The target was the UPF0102 protein ROA7745_01258 from Roseovarius.

Target sequence: MTGQTDINARSAAARARRDAGQRADLSGRSAEARVAAEYERMGYDLIETRWRGTGGEVDFIFAQGDLLVFTEVKKARSIDAAIRSLRTGQMQRIHRAASEYLAHAPNGQLSEVRFDLAAMDGSGHIQLIENAFGHF

Starting minibinder sequence: MRRKTVPEEAEDLIKLIEYVIRFLRDGGAGDPEAVEVLLLMVKSNATYLLRRIREDARSGGSSRRRR

Predicted structure:
């Protein structure tokens, strides 16, 4: 299972070159790289990685048309354990980060927003839970 | 790039509820914080489905918006 990392990326250029701030840990083969690859396979554009506001942070921001997706990645030995590691406090921090991001985005008020959980097990299997914490 | 239809979104909600049932059957009730998180995920999905239904009803009553 090696199709996960942008290290092998011949060109995330259309996306990663917008700001060049790009995969600081491409050599790591991290769970985050595998998740990013999965979203790209589904047709999402990667906009930000590890975006931090003043009171919150989120692992990924993706875009698809007018939709912005804020994704948190959790990895554990099993999918169940990964899902269980998410806490309501972290949901709040991710929402805060999203609000801060949208305040600075050109079309933030018009953007449709989705909050996803990407759960990964020890074998690299990903279970994506869309809209996991959009209304808590 | 095709947006999921409302029925497809409803199928995703059912899969999530089925996951919660399996989690509870496997002793997940012993972890009430995990149950809370899972139920919040179900709530979030149901709320989104309702929003999609409202959007489609409003857009279907006016000129096309890119469907």

All structures and mutational effects described here were predicted by computation, and none was measured experimentally.

The first variant, A34W, replaced a small residue in the binder's second helix that rested against target Arg84. It was strongly disfavored by the calculation, and no reliable complex was predicted. The indole ring probably needed more room than the site offered, and the starting design remained the current lead.

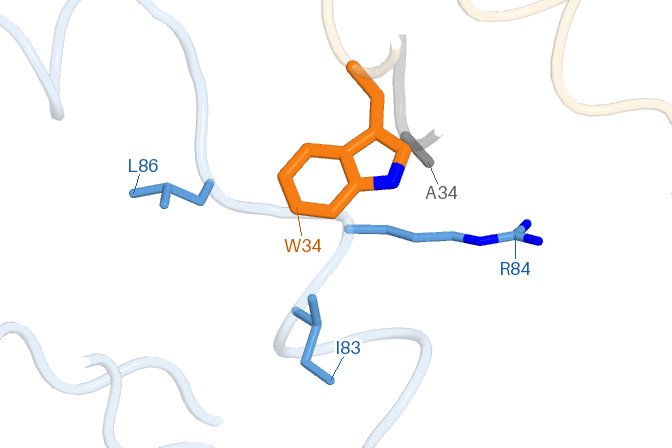
A34W beside target Ile83, Arg84 and Leu86, with the old side chain in gray, the new one in orange and target residues in blue. Dashes in these pictures mark polar contacts in a single prediction; the text counts only contacts that most of the models share.

Y19L+T47F altered both helices. Binder Tyr19 had lain against target Asp80 and Ile83, hydrogen bonding to the former, while Thr47 had touched target His135. The calculation favored the pair, which became the current lead. Leu19 kept both neighbors without the hydrogen bond, Phe47 met the same histidine, and binder Met41 gained contacts with target Leu86 and Leu117. Better nonpolar packing was a plausible cause, although this variant could not apportion the credit.

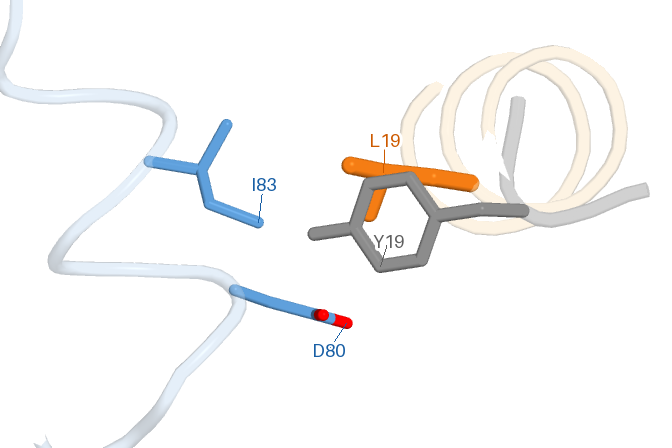
Y19L beside target Asp80 and Ile83.

In R22E+S44F, the binder gave up Arg22, which formed a salt bridge with target Asp80, and Ser44, which touched target Phe133 and hydrogen bonded to the loop backbone at Asn131, Gly134 and His135. This combination was strongly disfavored and yielded no dependable binding mode. Either charge repulsion or crowding of the loop could have been responsible.

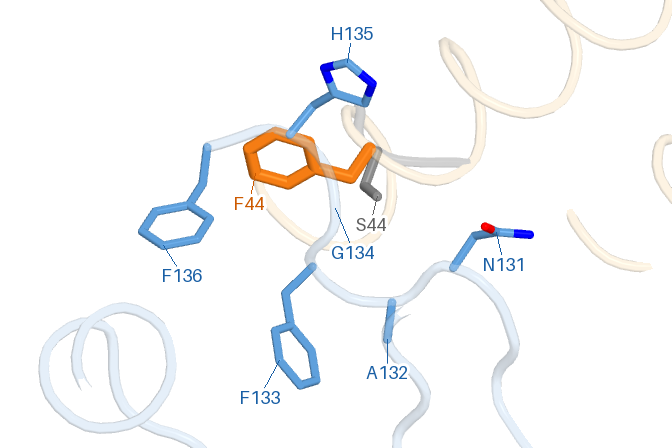
S44F overlaid on the earlier pose, with target residues Asn131 to Phe136.

L19Y+S44M restored tyrosine where Leu19 contacted target Asp80 and Ile83, and put methionine in place of the loop-binding serine. The calculation strongly disfavored it, and the binder could not be placed with confidence. Methionine is longer than serine and lacks its hydroxyl, but the tyrosine may also have contributed.

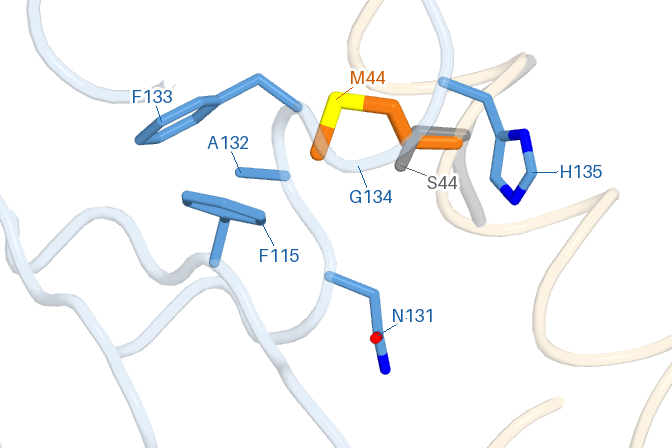
S44M overlaid on the earlier pose, with target Phe115 and Asn131 to His135.

The next variant was R22N+V37L+S44M+Y48T. Besides the Arg22 salt bridge and the Ser44 hydrogen bonds, it affected binder Val37, next to target Leu86, Arg87 and Met91, and binder Tyr48, next to target Asn131. It was strongly disfavored, with no convincing complex. Loss of Ser44 was a recurring suspect, though the simultaneous mutations prevented a firm attribution.

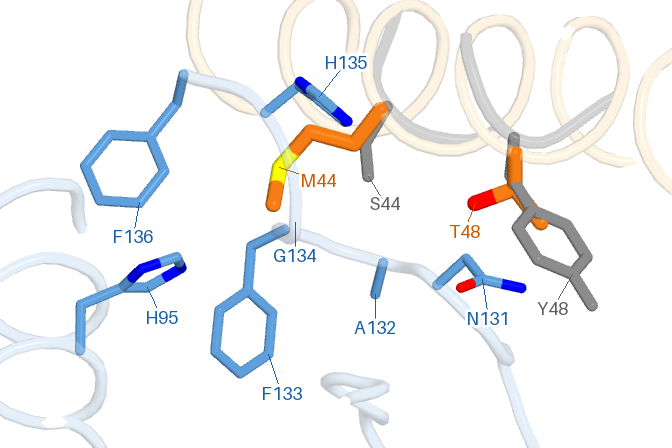
S44M+Y48T overlaid on the earlier pose, with target His95 and Asn131 to Phe136.

R3Q+K4S+F23A+L40K removed the salt bridges from binder Arg3 and Lys4 to target Glu112 and Glu130, respectively. It also replaced Phe23, which lay against target Arg84, and Leu40, which met target Phe136. The calculation strongly disfavored this set and found no trustworthy arrangement of the chains. Lost charge pairing, reduced packing and a new charge beside a hydrophobic ring were all possible causes.

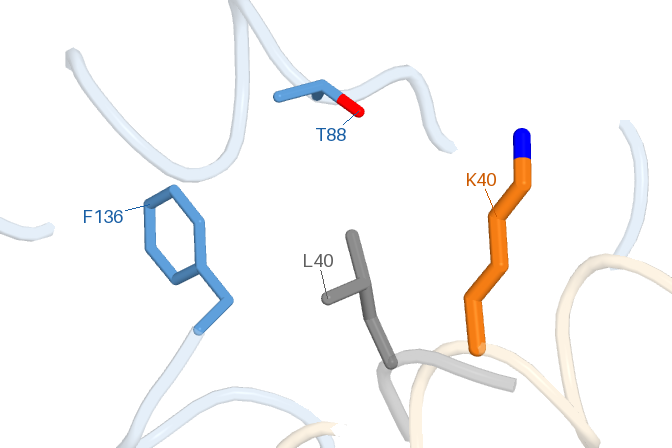
L40K beside target Thr88 and Phe136.

V37S introduced a small polar side chain where valine had contacted target Leu86, Arg87 and Met91. This mutation was favored by the calculation and carried forward. Ser37 hydrogen bonded to both the backbone and the side chain of target Thr88, while binder Leu38 and Leu40 gained contacts with target Arg84 and Thr88, respectively. Despite its hydrophobic neighbors, the site apparently suited a hydroxyl that could satisfy the threonine's polar groups.

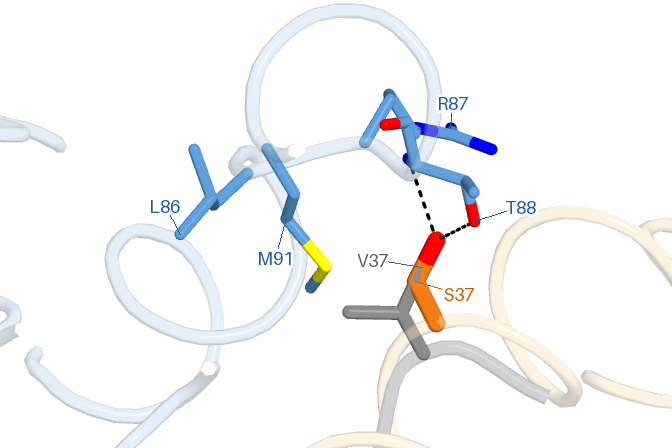
V37S beside target Leu86, Arg87, Thr88 and Met91.

N45V exchanged a binder asparagine that hydrogen bonded to the backbone of target Glu130 and Asn131. The calculation favored the valine, and it entered the current lead. Val45 only grazed target residues Ile129 to Ala132, but binder Lys4 gained a hydrogen bond to the backbone of target Leu128 and packing against Glu130, and binder Lys43 reached target His135. The benefit may therefore have been indirect, arising as the surrounding interface settled.

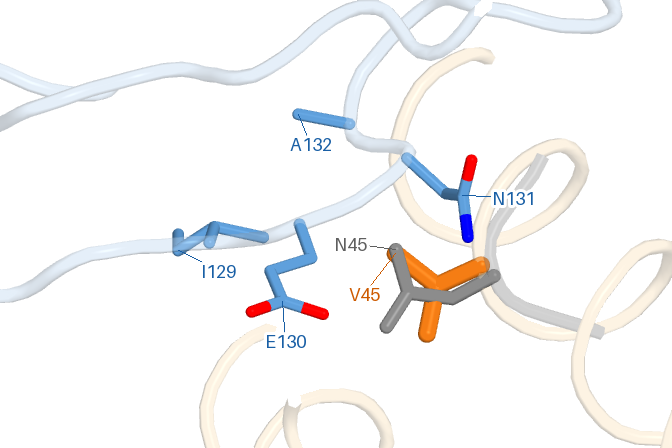
N45V beside target residues Ile129 to Ala132.

L19Y+L38Y replaced two binder leucines that both touched target Ile83 and Arg84, with Leu19 also meeting target Asp80. The variant was disfavored. Tyr19 hydrogen bonded to target Gln127 and Tyr38 to the backbone of target Asp80, but binder Arg22 lost its salt bridge and binder Tyr48 its hydrogen bond to the backbone of target Gly134. The new bonds seemingly did not repay the disturbance.

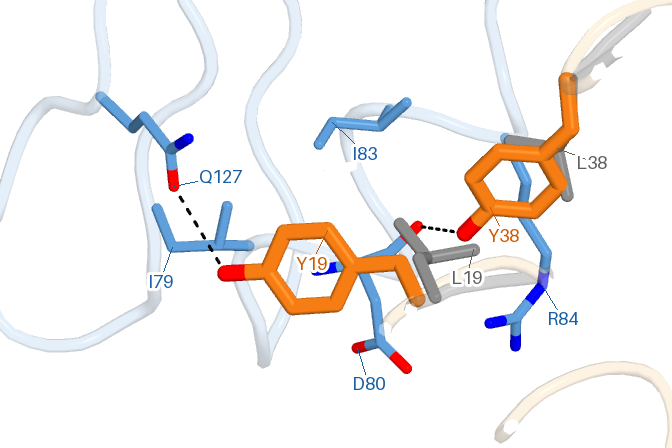
L19Y+L38Y beside target Ile79, Asp80, Ile83, Arg84 and Gln127.

L19Y was then made alone, at the leucine facing target Asp80, Ile83 and Arg84. The calculation strongly disfavored it. Tyr19 again reached target Ile79 and Gln127, and binder Tyr48 again lost its bond to target Gly134. The more compact leucine thus appeared to fit this target helix better, and the milder result of the preceding pair suggested that L38Y had partly compensated.

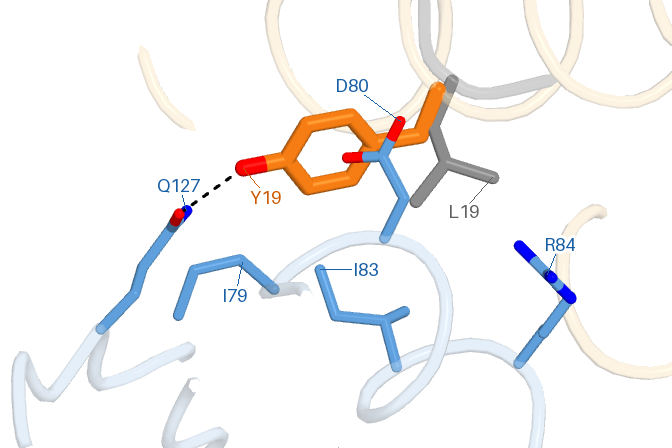
L19Y beside target Ile79, Asp80, Ile83, Arg84 and Gln127.

I21V shortened a residue in the binder's first helix that had no persistent contact with the target. It was neither favored nor disfavored, and was not retained. The valine likewise stayed clear of the target, consistent with a position outside the interface.

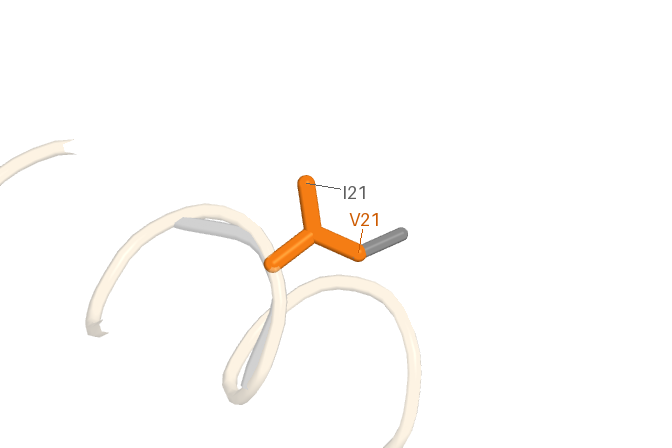
I21V, with no target residue near enough to be drawn.

S44T added a methyl group to the serine that bonded to the target loop backbone and lay against its Phe133 and His135. This was strongly disfavored by the calculation, leaving no reliable complex. Because threonine retains a hydroxyl, the result suggested that the site was too tight for even a small branch, or that branching misdirected the hydrogen bonds.

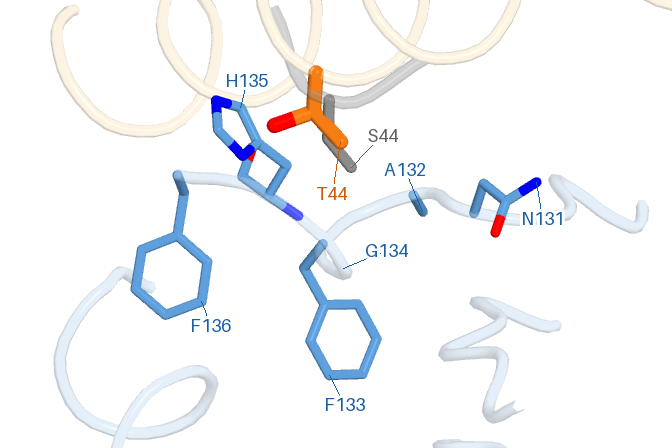
S44T overlaid on the earlier pose, with target residues Asn131 to Phe136.

S37T made the same substitution at the serine that touched target Arg87 and bonded to Thr88. The calculation disfavored it. Thr37 kept the hydrogen bond to the side chain of target Thr88 but not to its backbone, and binder Leu40 lost contact with that residue. The methyl group probably hindered the close approach available to serine.

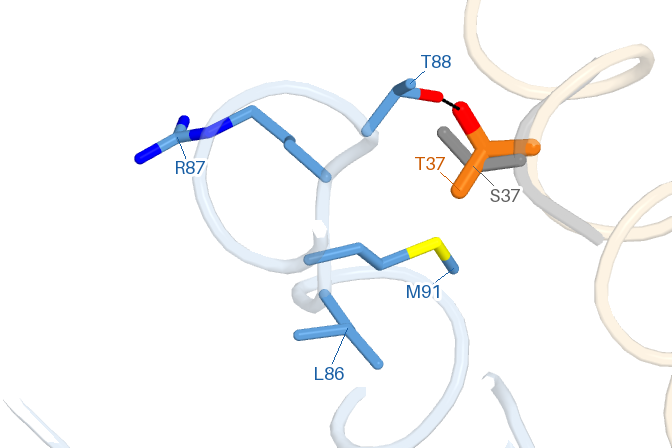
S37T beside target Leu86, Arg87, Thr88 and Met91.

R2K+R3Q+E9V+F47Y combined mutations in the binder's N-terminal tail and both helices. Arg2 and Arg3 had only brushed the target around Tyr44, Glu9 had sat near the like charge of target Glu130, and Phe47 had rested on target His135. The combination was favored and became the current lead. Lys2 and Gln3 remained peripheral, Val9 made no lasting contact, and Tyr47 stayed against the histidine. Binder Tyr48 left target Gly134, packed against target Arg114 and Glu130, and hydrogen bonded to the latter. Relief of repulsion near that glutamate was a reasonable explanation, but no mutation was tested alone.

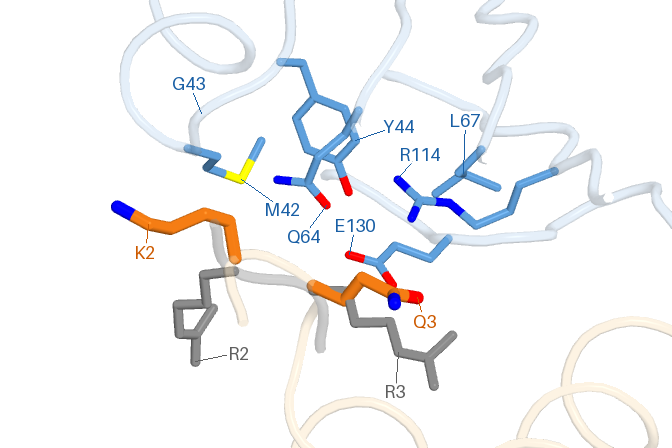
R2K+R3Q near target Met42, Tyr44, Gln64, Arg114 and Glu130.

K43V removed a binder lysine that by then lay only loosely against target His135 and Phe136. The calculation was indifferent, so the lysine was kept. Val43 just skimmed the histidine, suggesting that this peripheral side chain contributed little.

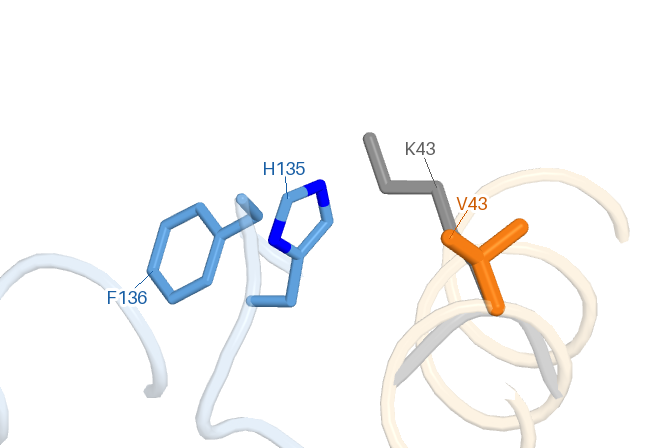
K43V beside target His135 and Phe136.

D12E lengthened an acidic binder residue in marginal contact with target residues Gln127 to Glu130. The outcome was essentially unchanged, and Asp12 stayed. Glu12 packed against target Gln127 and hydrogen bonded to it, but these added contacts brought no evident advantage.

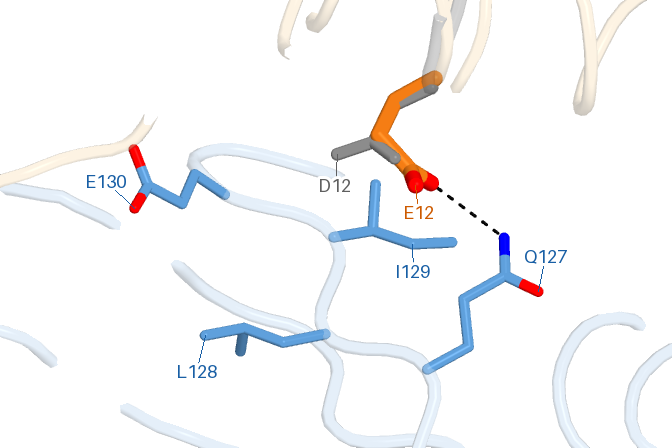
D12E beside target residues Gln127 to Glu130.

Q3S+S44L changed binder Gln3, in light contact with target Tyr44, Arg114 and Glu130, together with the serine bonded to the backbone of target Asn131, Gly134 and His135. The calculation strongly disfavored the variant and gave no credible binding mode. Given the S44T result, the bulky leucine was the likelier cause.

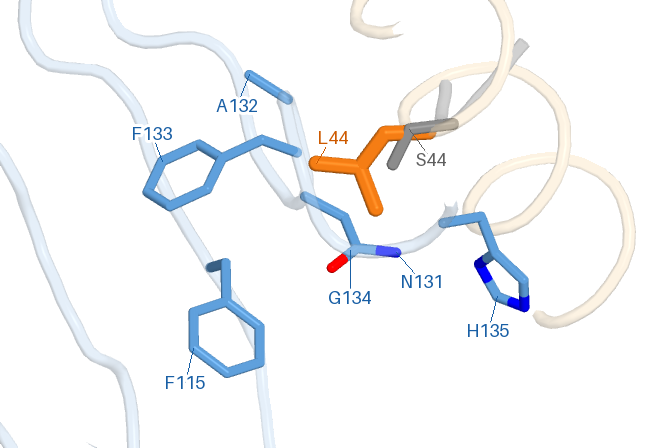
S44L overlaid on the earlier pose, with target Phe115 and Asn131 to His135.

Q3R+R51H returned arginine to the same loosely engaged tail position and replaced binder Arg51, which grazed target Glu112, Val113 and Asn131. The pair was neither favored nor disfavored and was not adopted. Arg3 made the same faint contacts as the glutamine and His51 made no stable ones, so both positions seemed to matter little here.

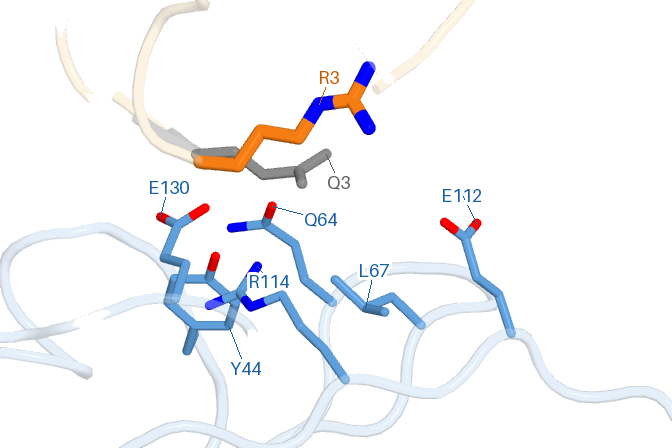
Q3R near target Tyr44, Glu112, Arg114 and Glu130.

K4M+A34F replaced binder Lys4, which hydrogen bonded to the backbone of target Leu128 and held Glu130 through packing and its own backbone, and binder Ala34, which lightly touched target Arg87. It was strongly disfavored by the calculation, and no dependable complex emerged. A large ring at position 34 recalled A34W, although loss of the lysine could also have mattered.

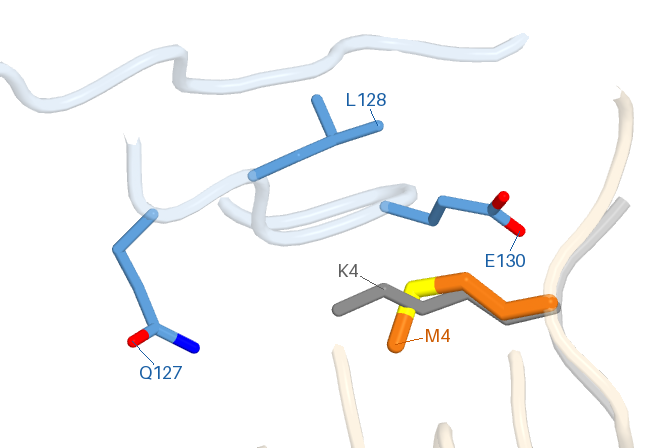
K4M overlaid on the earlier pose, with target Gln127, Leu128 and Glu130.

The best design overall therefore carried R2K+R3Q+E9V+Y19L+V37S+N45V+T47Y. The calculation strongly favored it over the starting design and predicted its interface with confidence.

Final sequence: MKQKTVPEVAEDLIKLIELVIRFLRDGGAGDPEAVESLLLMVKSVAYYLLRRIREDARSGGSSRRRR

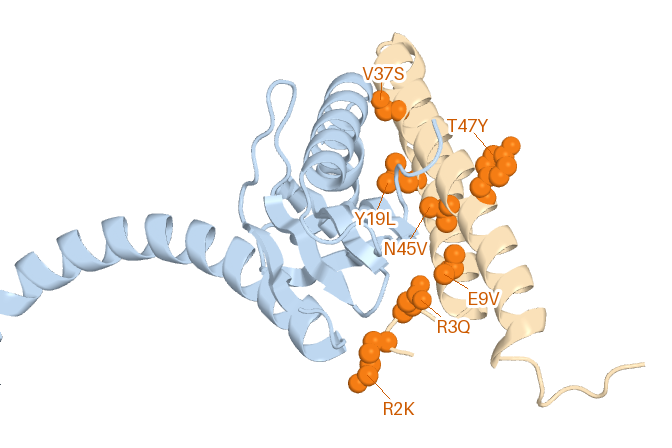
The final complex, with the target in pale blue, the binder in pale orange and side chains that differ from the start as orange spheres.

Taken together, the predictions favored a binder that presented small hydroxyl side chains to the target backbone: Ser44 at the loop from Asn131 to His135, and Ser37 at Thr88. Even threonine was disfavored at both positions. Nonpolar packing surrounded these anchors, with binder Leu19, Phe23 and Leu38 on the target helix bearing Ile83 and Arg84, Met41 against target Ile83, Leu86, Met91 and Leu117, Leu40 against target Phe136, and an aromatic residue at position 47 on target His135. Valine was preferred to asparagine at binder position 45. In the favored model, binder Arg22 paired with target Asp80, binder Asp31 and Glu33 paired with target Arg87, and binder Lys4, Tyr48 and Arg52 engaged target Glu130, with no acid left at binder position 9. The predictions argued against enlarging either serine, against tyrosine at position 19 and against large aromatic residues at position 34. They also indicated that an added hydrogen bond did not by itself improve a design.